# An antibody Fv against a helical site on a DUF1493 protein

A phenylalanine projecting from a helix was the landmark of this site on the target, a DUF1493 family protein from Flavobacterium. In the starting model, side chains from both antibody chains gathered around its ring, while the rest of the site combined a small nonpolar loop patch with helices rich in charged residues.

Target sequence: MPLSLGLRDEENERINNQLKKLISLVFVPDGWSDTTADEDLSQIGLSLGKLKGITPDELNNHLKDTGLDWANIELFADFMAELSQKQEFENLKPKAVSLYSFIQMGSKMFSFDITSKIARLKQ

Starting Fv: VH: QITLKESGPTLVKPTQTLTLTCSFSGFSLTTPNIGVGWIRQPPGKALEWLALIESDDDKYHTTSLKTRLTISKDTSKNQVVLTMTNMDPVDTATYYCAREHLLMRLLQWIMVIWGQGTTVTVSS VL: ELVLTQPPSVSAAPGQKVTISCSGSSSKVERLAISWYQQLPGTAPKLLIYDNDFRFSGIPDRFSGSKSGTSATLGITGLQTGDEADYYCGTWDRSVKEEVFGGGTELTVL

Predicted starting complex, target first:
Amino acid sequence: MPLSLGLRDEENERINNQLKKLISLVFVPDGWSDTTADEDLSQIGLSLGKLKGITPDELNNHLKDTGLDWANIELFADFMAELSQKQEFENLKPKAVSLYSFIQMGSKMFSFDITSKIARLKQ
Amino acid sequence: QITLKESGPTLVKPTQTLTLTCSFSGFSLTTPNIGVGWIRQPPGKALEWLALIESDDDKYHTTSLKTRLTISKDTSKNQVVLTMTNMDPVDTATYYCAREHLLMRLLQWIMVIWGQGTTVTVSS
Amino acid sequence: ELVLTQPPSVSAAPGQKVTISCSGSSSKVERLAISWYQQLPGTAPKLLIYDNDFRFSGIPDRFSGSKSGTSATLGITGLQTGDEADYYCGTWDRSVKEEVFGGGTELTVL
């Protein structure tokens, strides 16, 4: 019986590293580049333009269908939360809240950290 | 380009109140998860964090000095003000302000860019 | 009350490697991210490492960070005389909502 977990674990680790890079691009002052962000997002079938236009439900389903584990879905929500600090991307804030809620409902696990992140965004 | 600069008296007498101003440019205290903090360093000694005010006007103070510290902002002037009452010679230090950022991934504040510092001597 | 303990000083020759430790007094440090700051003589501190092992913008890759359990480590390879500085670890303690710094480590390059 082959273990597909090893292949998925390697893919999820690669995605994990990529999402941490995306967060770093937003976090570093003057480090943001739409081109670099779109390159990184394209590896999971997204772009800044798609993120601005996608509905919360469409985004949530896309991330699950792409095969991201719950840890990576949370990192993506973290990226959107960081990016929503920029005035141009303020419309991502409710999408990040939706994604955090999606994680709690889908994983059926309560997290104090996710609850705190939702509360922070709603301020 | 983000810069911060501390200003205020360089000499204060014991029991007096110190007022320091952090003037900054290249960002605004209207952006979520951004703040300005104050840190001091006595001569030859370690850094000591004092206080933080964030864009939402939430304020945080080091517990040991909480009753002596007040922090406020004037968003329109890009300034943050720290007030410290009842100064004592042991409060002689270089005082820094710094731009702080709340990293959502961690829910932790990080001091990203620091001012040059201003030295305050407390002496009779 | 969380305390971060650093050795008071470390030294090594140019071109060599040095590590600086930062030990937390409480298990809560296991869940907190560590930052590292460099303070060159007569200057303000600057951010080197955040989130345990991420280099800040413009920091050369000879600076590295790691964390295991309640202990964090700053590594510096290819030591240069310009690396002589004080190094501080720090963390935001979410439970009491304040920053905690280590006592600092003076690096001498001999």

All the structures and effects described here were predicted by models, and none was checked by experiment. Antibody residues are labelled VH or VL and numbered sequentially along each chain, rather than by an antibody numbering scheme. Each variant was compared with the running best, which at first was the starting Fv.

## The VH loops and the charged helices

VH M104I, in CDR-H3, was predicted to be tolerated, with computed binding about level. The methionine had lain against target A81, E82, K117, R120 and L121. The shorter, branched isoleucine gave up the last two, reached target Q85 and kept the backbone hydrogen bond to E82. Nearby, VH N33 gained a hydrogen bond to target Q85, VH R105 made a backbone hydrogen bond to target E82, and VH L107 met target D113. Gains and losses may have cancelled, and methionine was retained.

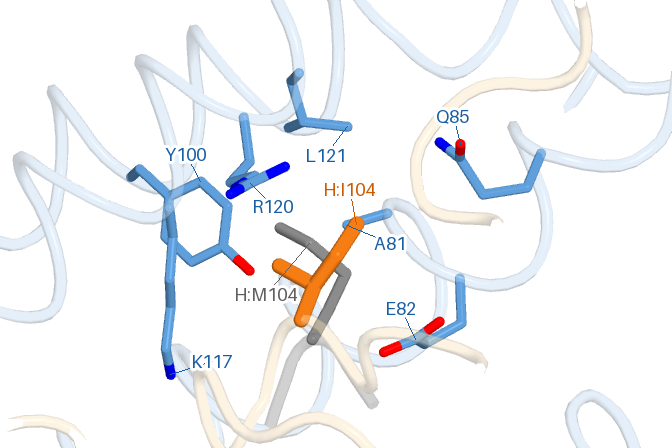
VH M104I beside target A81, E82, Q85, K117, R120 and L121, with the old side chain in gray, the new one in orange and target residues in blue. Here and below, any dashes link polar atoms that lie close in one sampled model; the description keeps to bonds found in a majority of the models.

With VH E54D, in CDR-H2, computed binding went down sharply. The glutamate had formed a salt bridge with target R120. Aspartate carries the same charge on a side chain one carbon shorter, so reach may have mattered, but the variant could not be placed reliably on the target and was set aside.

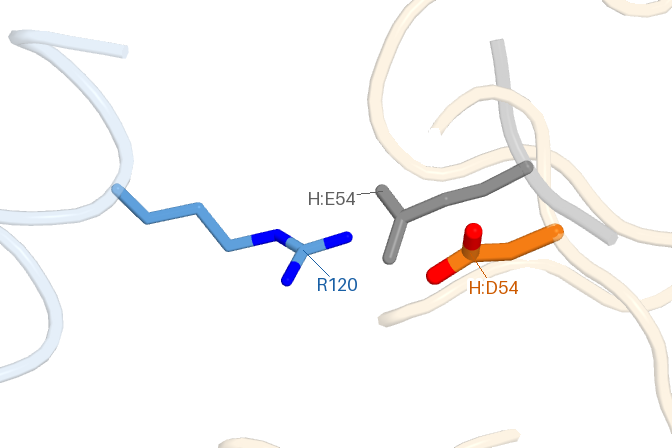
VH E54D and target R120.

VH E54W was predicted to destabilize the complex. Again the model gave no dependable arrangement to inspect. Tryptophan can stack against arginine, but its bulky, neutral ring could not have reproduced the charge pairing with target R120. The running best kept its glutamate.

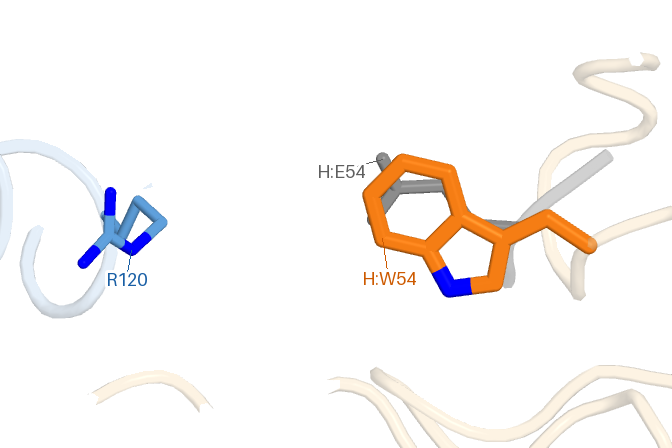
VH E54W shown with target R120.

Back in CDR-H3, VH H101Q left computed binding essentially unchanged. Histidine had rested against target F27, the landmark phenylalanine, and hydrogen-bonded to target E82. Glutamine kept the ring contact without that bond, while VL F54 picked up a contact with target K21. The bond therefore seemed dispensable, at least with another polar residue in place. The mutation was not carried forward.

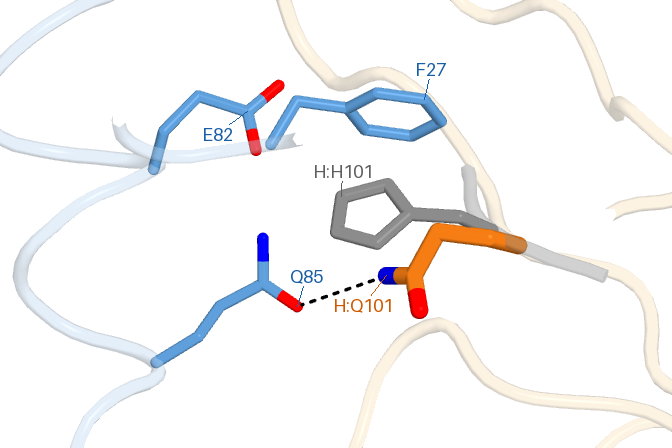
VH H101Q with target F27, E82 and Q85.

## CDR-L2 and the target loop

VL F56L was predicted to be advantageous and became the running best. The phenylalanine had covered target V28 and P29. Leucine touched only V28, and VH I113 now packed against target P29. A smaller nonpolar side chain may have let the two antibody chains share this hydrophobic patch more comfortably.

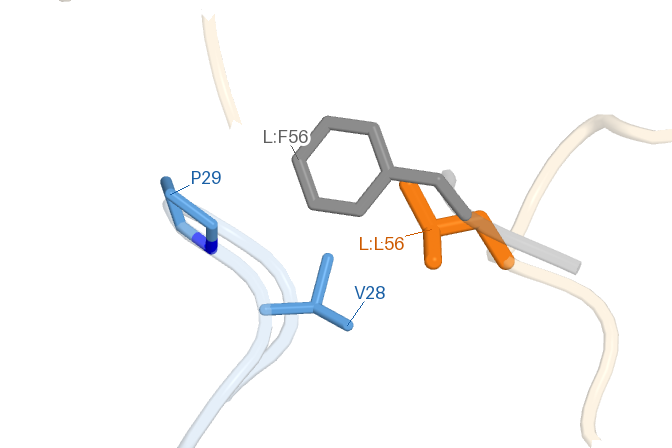
VL F56L next to target V28 and P29.

## Around target E82, F27 and R120

Added to the running best containing VL L56, VH M104I was again predicted to be neutral. Isoleucine once more traded target R120 and L121 for Q85, while holding A81, E82, K117 and the backbone hydrogen bond. VH N33 gained its bond to target Q85, but VH I113 lost touch with target P29. Either hydrophobic residue apparently suited this surface, which included the carbon-rich stems of charged side chains. Methionine stayed.

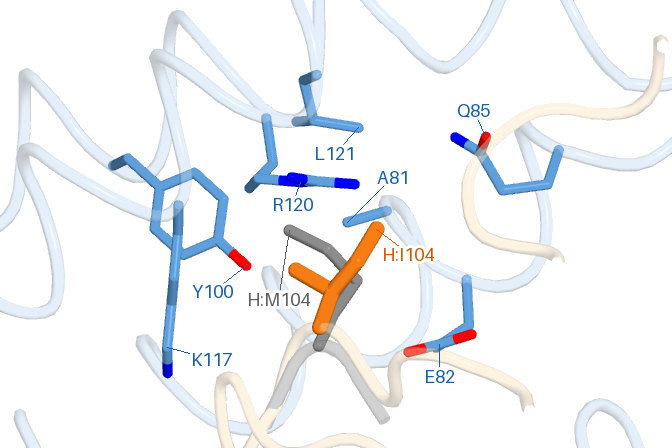
VH M104I among target A81, E82, Q85, K117, R120 and L121.

The framework mutation VL Y50E was predicted to be severely damaging and was dropped. Tyrosine had leaned on target F27 and formed a hydrogen bond with target S24. No trustworthy pose emerged for the variant. A plausible explanation was that glutamate removed aromatic packing and put a charge, which is costly to strip of water, beside a nonpolar ring.

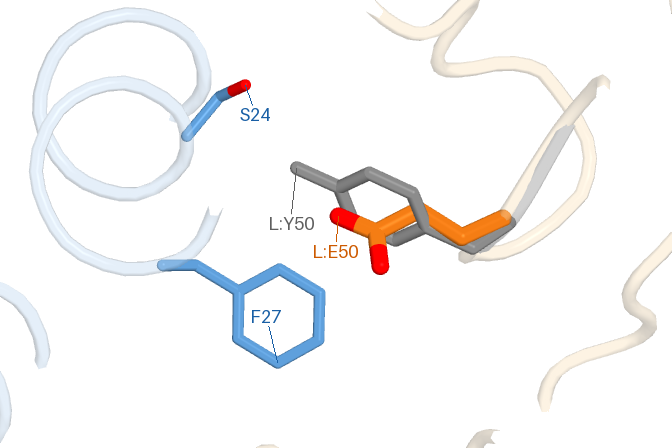
VL Y50E, overlaid on the earlier design's pose, with target S24 and F27.

VH E54D, this time on the VL L56 background, was predicted to destabilize the complex greatly. Here the aspartate still formed a salt bridge with target R120, and the differences appeared elsewhere. VH V112 lost target P29, VL Y50 exchanged its hydrogen bond to target S24 for simple packing, and VL D51 gained a salt bridge to target K20. Reaching the arginine with a shorter acid may have shifted the whole Fv unfavorably. Keeping the salt bridge was not enough, and glutamate remained.

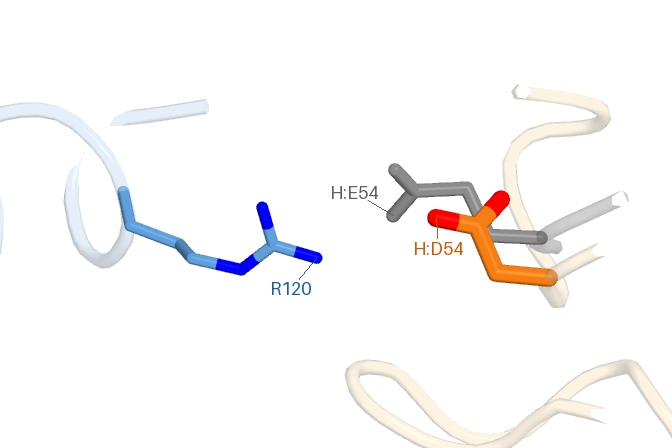
The VH E54D mutation near target R120.

Computed binding fell steeply with VH H101V, which was not kept. Valine still touched target F27, but the hydrogen bond to target E82 disappeared, and both VH V112 and VH I113 came away from target P29. Glutamine had lost the same bond at no evident cost, so the likelier problem was a short, branched, nonpolar residue beside an acid, perhaps altering how CDR-H3 sat.

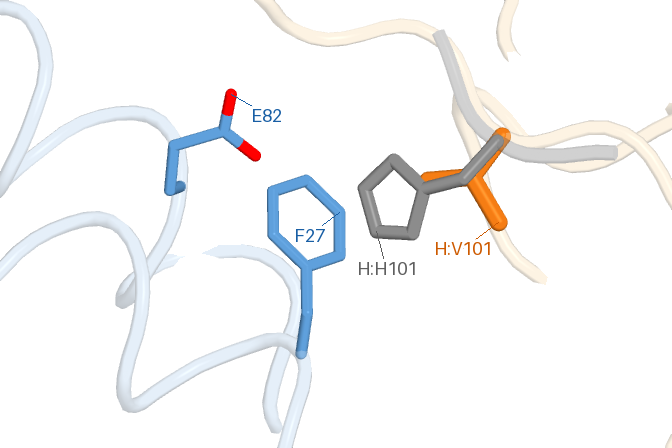
VH H101V with target F27 and E82.

VH H101L was also predicted to be highly damaging, leaving the running best unchanged. Its placement was too uncertain to show what became of the histidine's contacts with target F27 and E82. Taken together, the substitutions at this position suggested a need for a polar side chain of suitable shape, able to lie beside both an aromatic ring and a carboxylate.

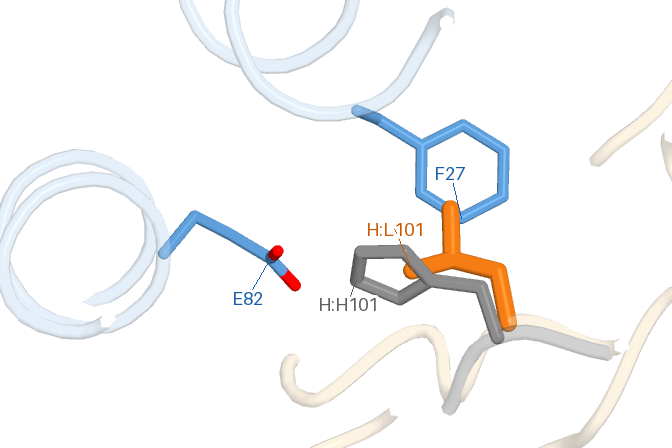
VH H101L, superimposed on the earlier design's pose, with target F27 and E82.

## The surface around target K20

In CDR-L2, VL F54Q was predicted to stabilize the complex, and it joined VL F56L in the running best. The phenylalanine had been lying against target K20 and S24, whereas glutamine only grazed K20. Elsewhere, VL R94 regained a salt bridge to target D113 that had been present in the starting model. A polar amide may have suited this charged edge better than a hydrophobic ring, although the local contacts alone did not explain the gain.

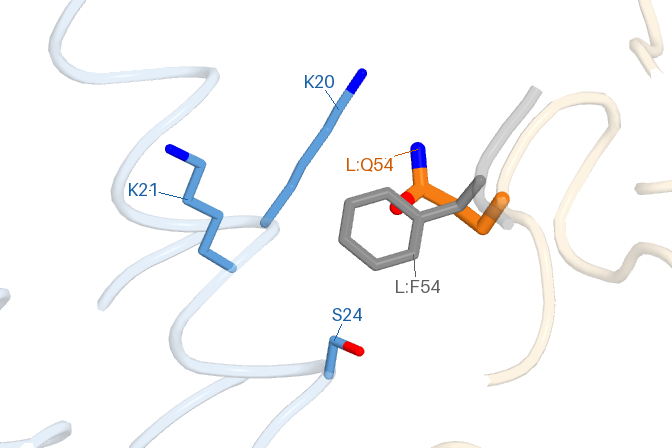
VL F54Q alongside target K20, K21 and S24.

VH R105D, a charge reversal in CDR-H3, sent computed binding far down and was discarded. The arginine had sat close to the like charge of target K20, so an acid might have looked attractive. However, it had also packed against target L75 and D78 and made a backbone hydrogen bond to target K117. With no reliable structure for the variant, the cause could only be inferred: aspartate probably lacked the length for that packing and may have been repelled by target D78.

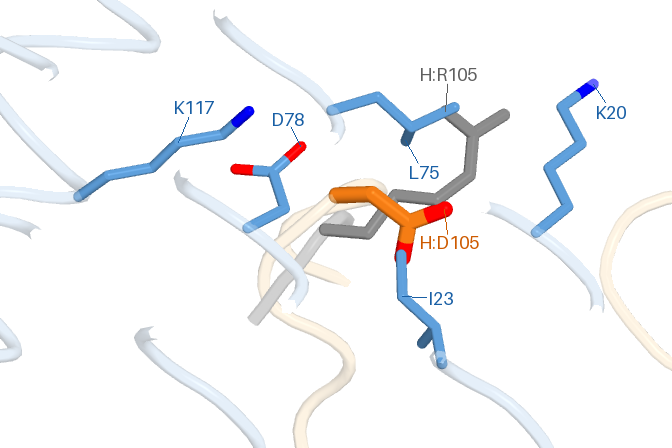
VH R105D with target K20, I23, L75, D78 and K117.

## CDR-H1 and CDR-H3 near target R120

Computed binding went up with VH N33R, in CDR-H1, and this variant became the running best. Asparagine had hydrogen-bonded to target R120, whereas the longer arginine bonded to the backbone of target A81. VH P32 gained a backbone hydrogen bond to target Q85, and VH D56 a hydrogen bond to target Q123. In exchange, VH M104 lost target L121 and VL Y50 lost its bond to target S24. Arginine is a good donor to backbone carbonyls, and the new polar contacts presumably outweighed the losses.

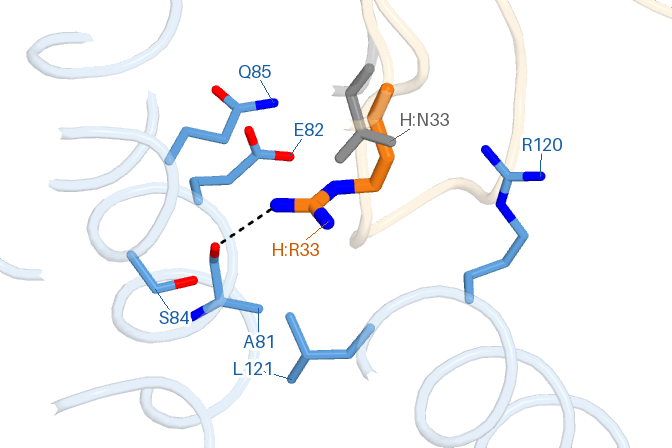
VH N33R with target A81, E82, S84, Q85, R120 and L121.

VH L102Y, in CDR-H3, was predicted to be tolerated but brought no advantage. Leucine and tyrosine both lay against target R120, and the variant lost the backbone hydrogen bond between VH R105 and target K117. The position seemed to have room for a ring, though the added hydroxyl found no hydrogen-bond partner on the target. Leucine was retained.

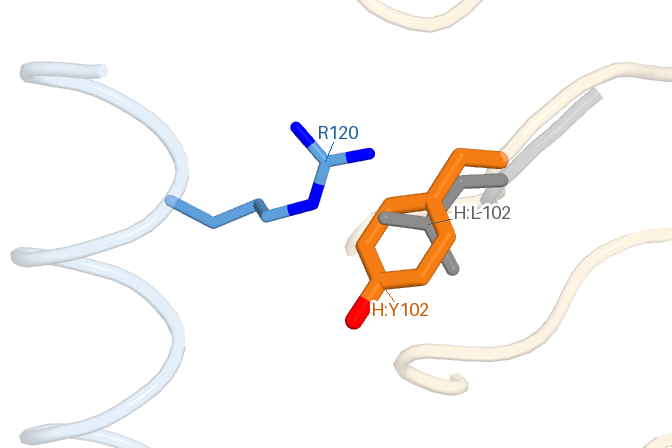
VH L102Y beside target R120.

## The interface as a whole

The best design overall carried VL F56L, VL F54Q and VH N33R. Its computed binding was far better than that of the starting Fv, and its interface was modelled with confidence.

Final Fv: VH: QITLKESGPTLVKPTQTLTLTCSFSGFSLTTPRIGVGWIRQPPGKALEWLALIESDDDKYHTTSLKTRLTISKDTSKNQVVLTMTNMDPVDTATYYCAREHLLMRLLQWIMVIWGQGTTVTVSS VL: ELVLTQPPSVSAAPGQKVTISCSGSSSKVERLAISWYQQLPGTAPKLLIYDNDQRLSGIPDRFSGSKSGTSATLGITGLQTGDEADYYCGTWDRSVKEEVFGGGTELTVL

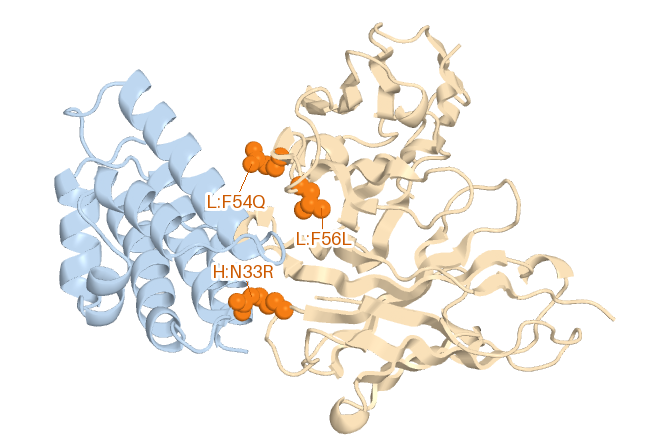
The whole final complex, with the target in pale blue, the Fv in pale orange and side chains that differ from the start as orange spheres.

The predictions favored a binder that enclosed target F27 and spread CDR-H3 across the neighboring helices. VH H101, L103, I110 and V112 surrounded the ring together with VL Y50, while VH I2, V112 and I113 covered target P29. VH 101 did best with polar histidine or glutamine. VH 104 accepted methionine or isoleucine against target A81, E82 and K117, and VH 102 accepted leucine or tyrosine against target R120.

On the charged helices, the models favored long side chains: glutamate at VH 54 for target R120, arginine at VH 105 along target L75 and D78, and arginine at VH 33 for the backbone of target A81. At the margin they preferred less bulk, with glutamine at VL 54 and leucine at VL 56 in place of phenylalanine. They argued against aspartate or tryptophan at VH 54, valine or leucine at VH 101, and an acid in place of either VL Y50 or VH R105.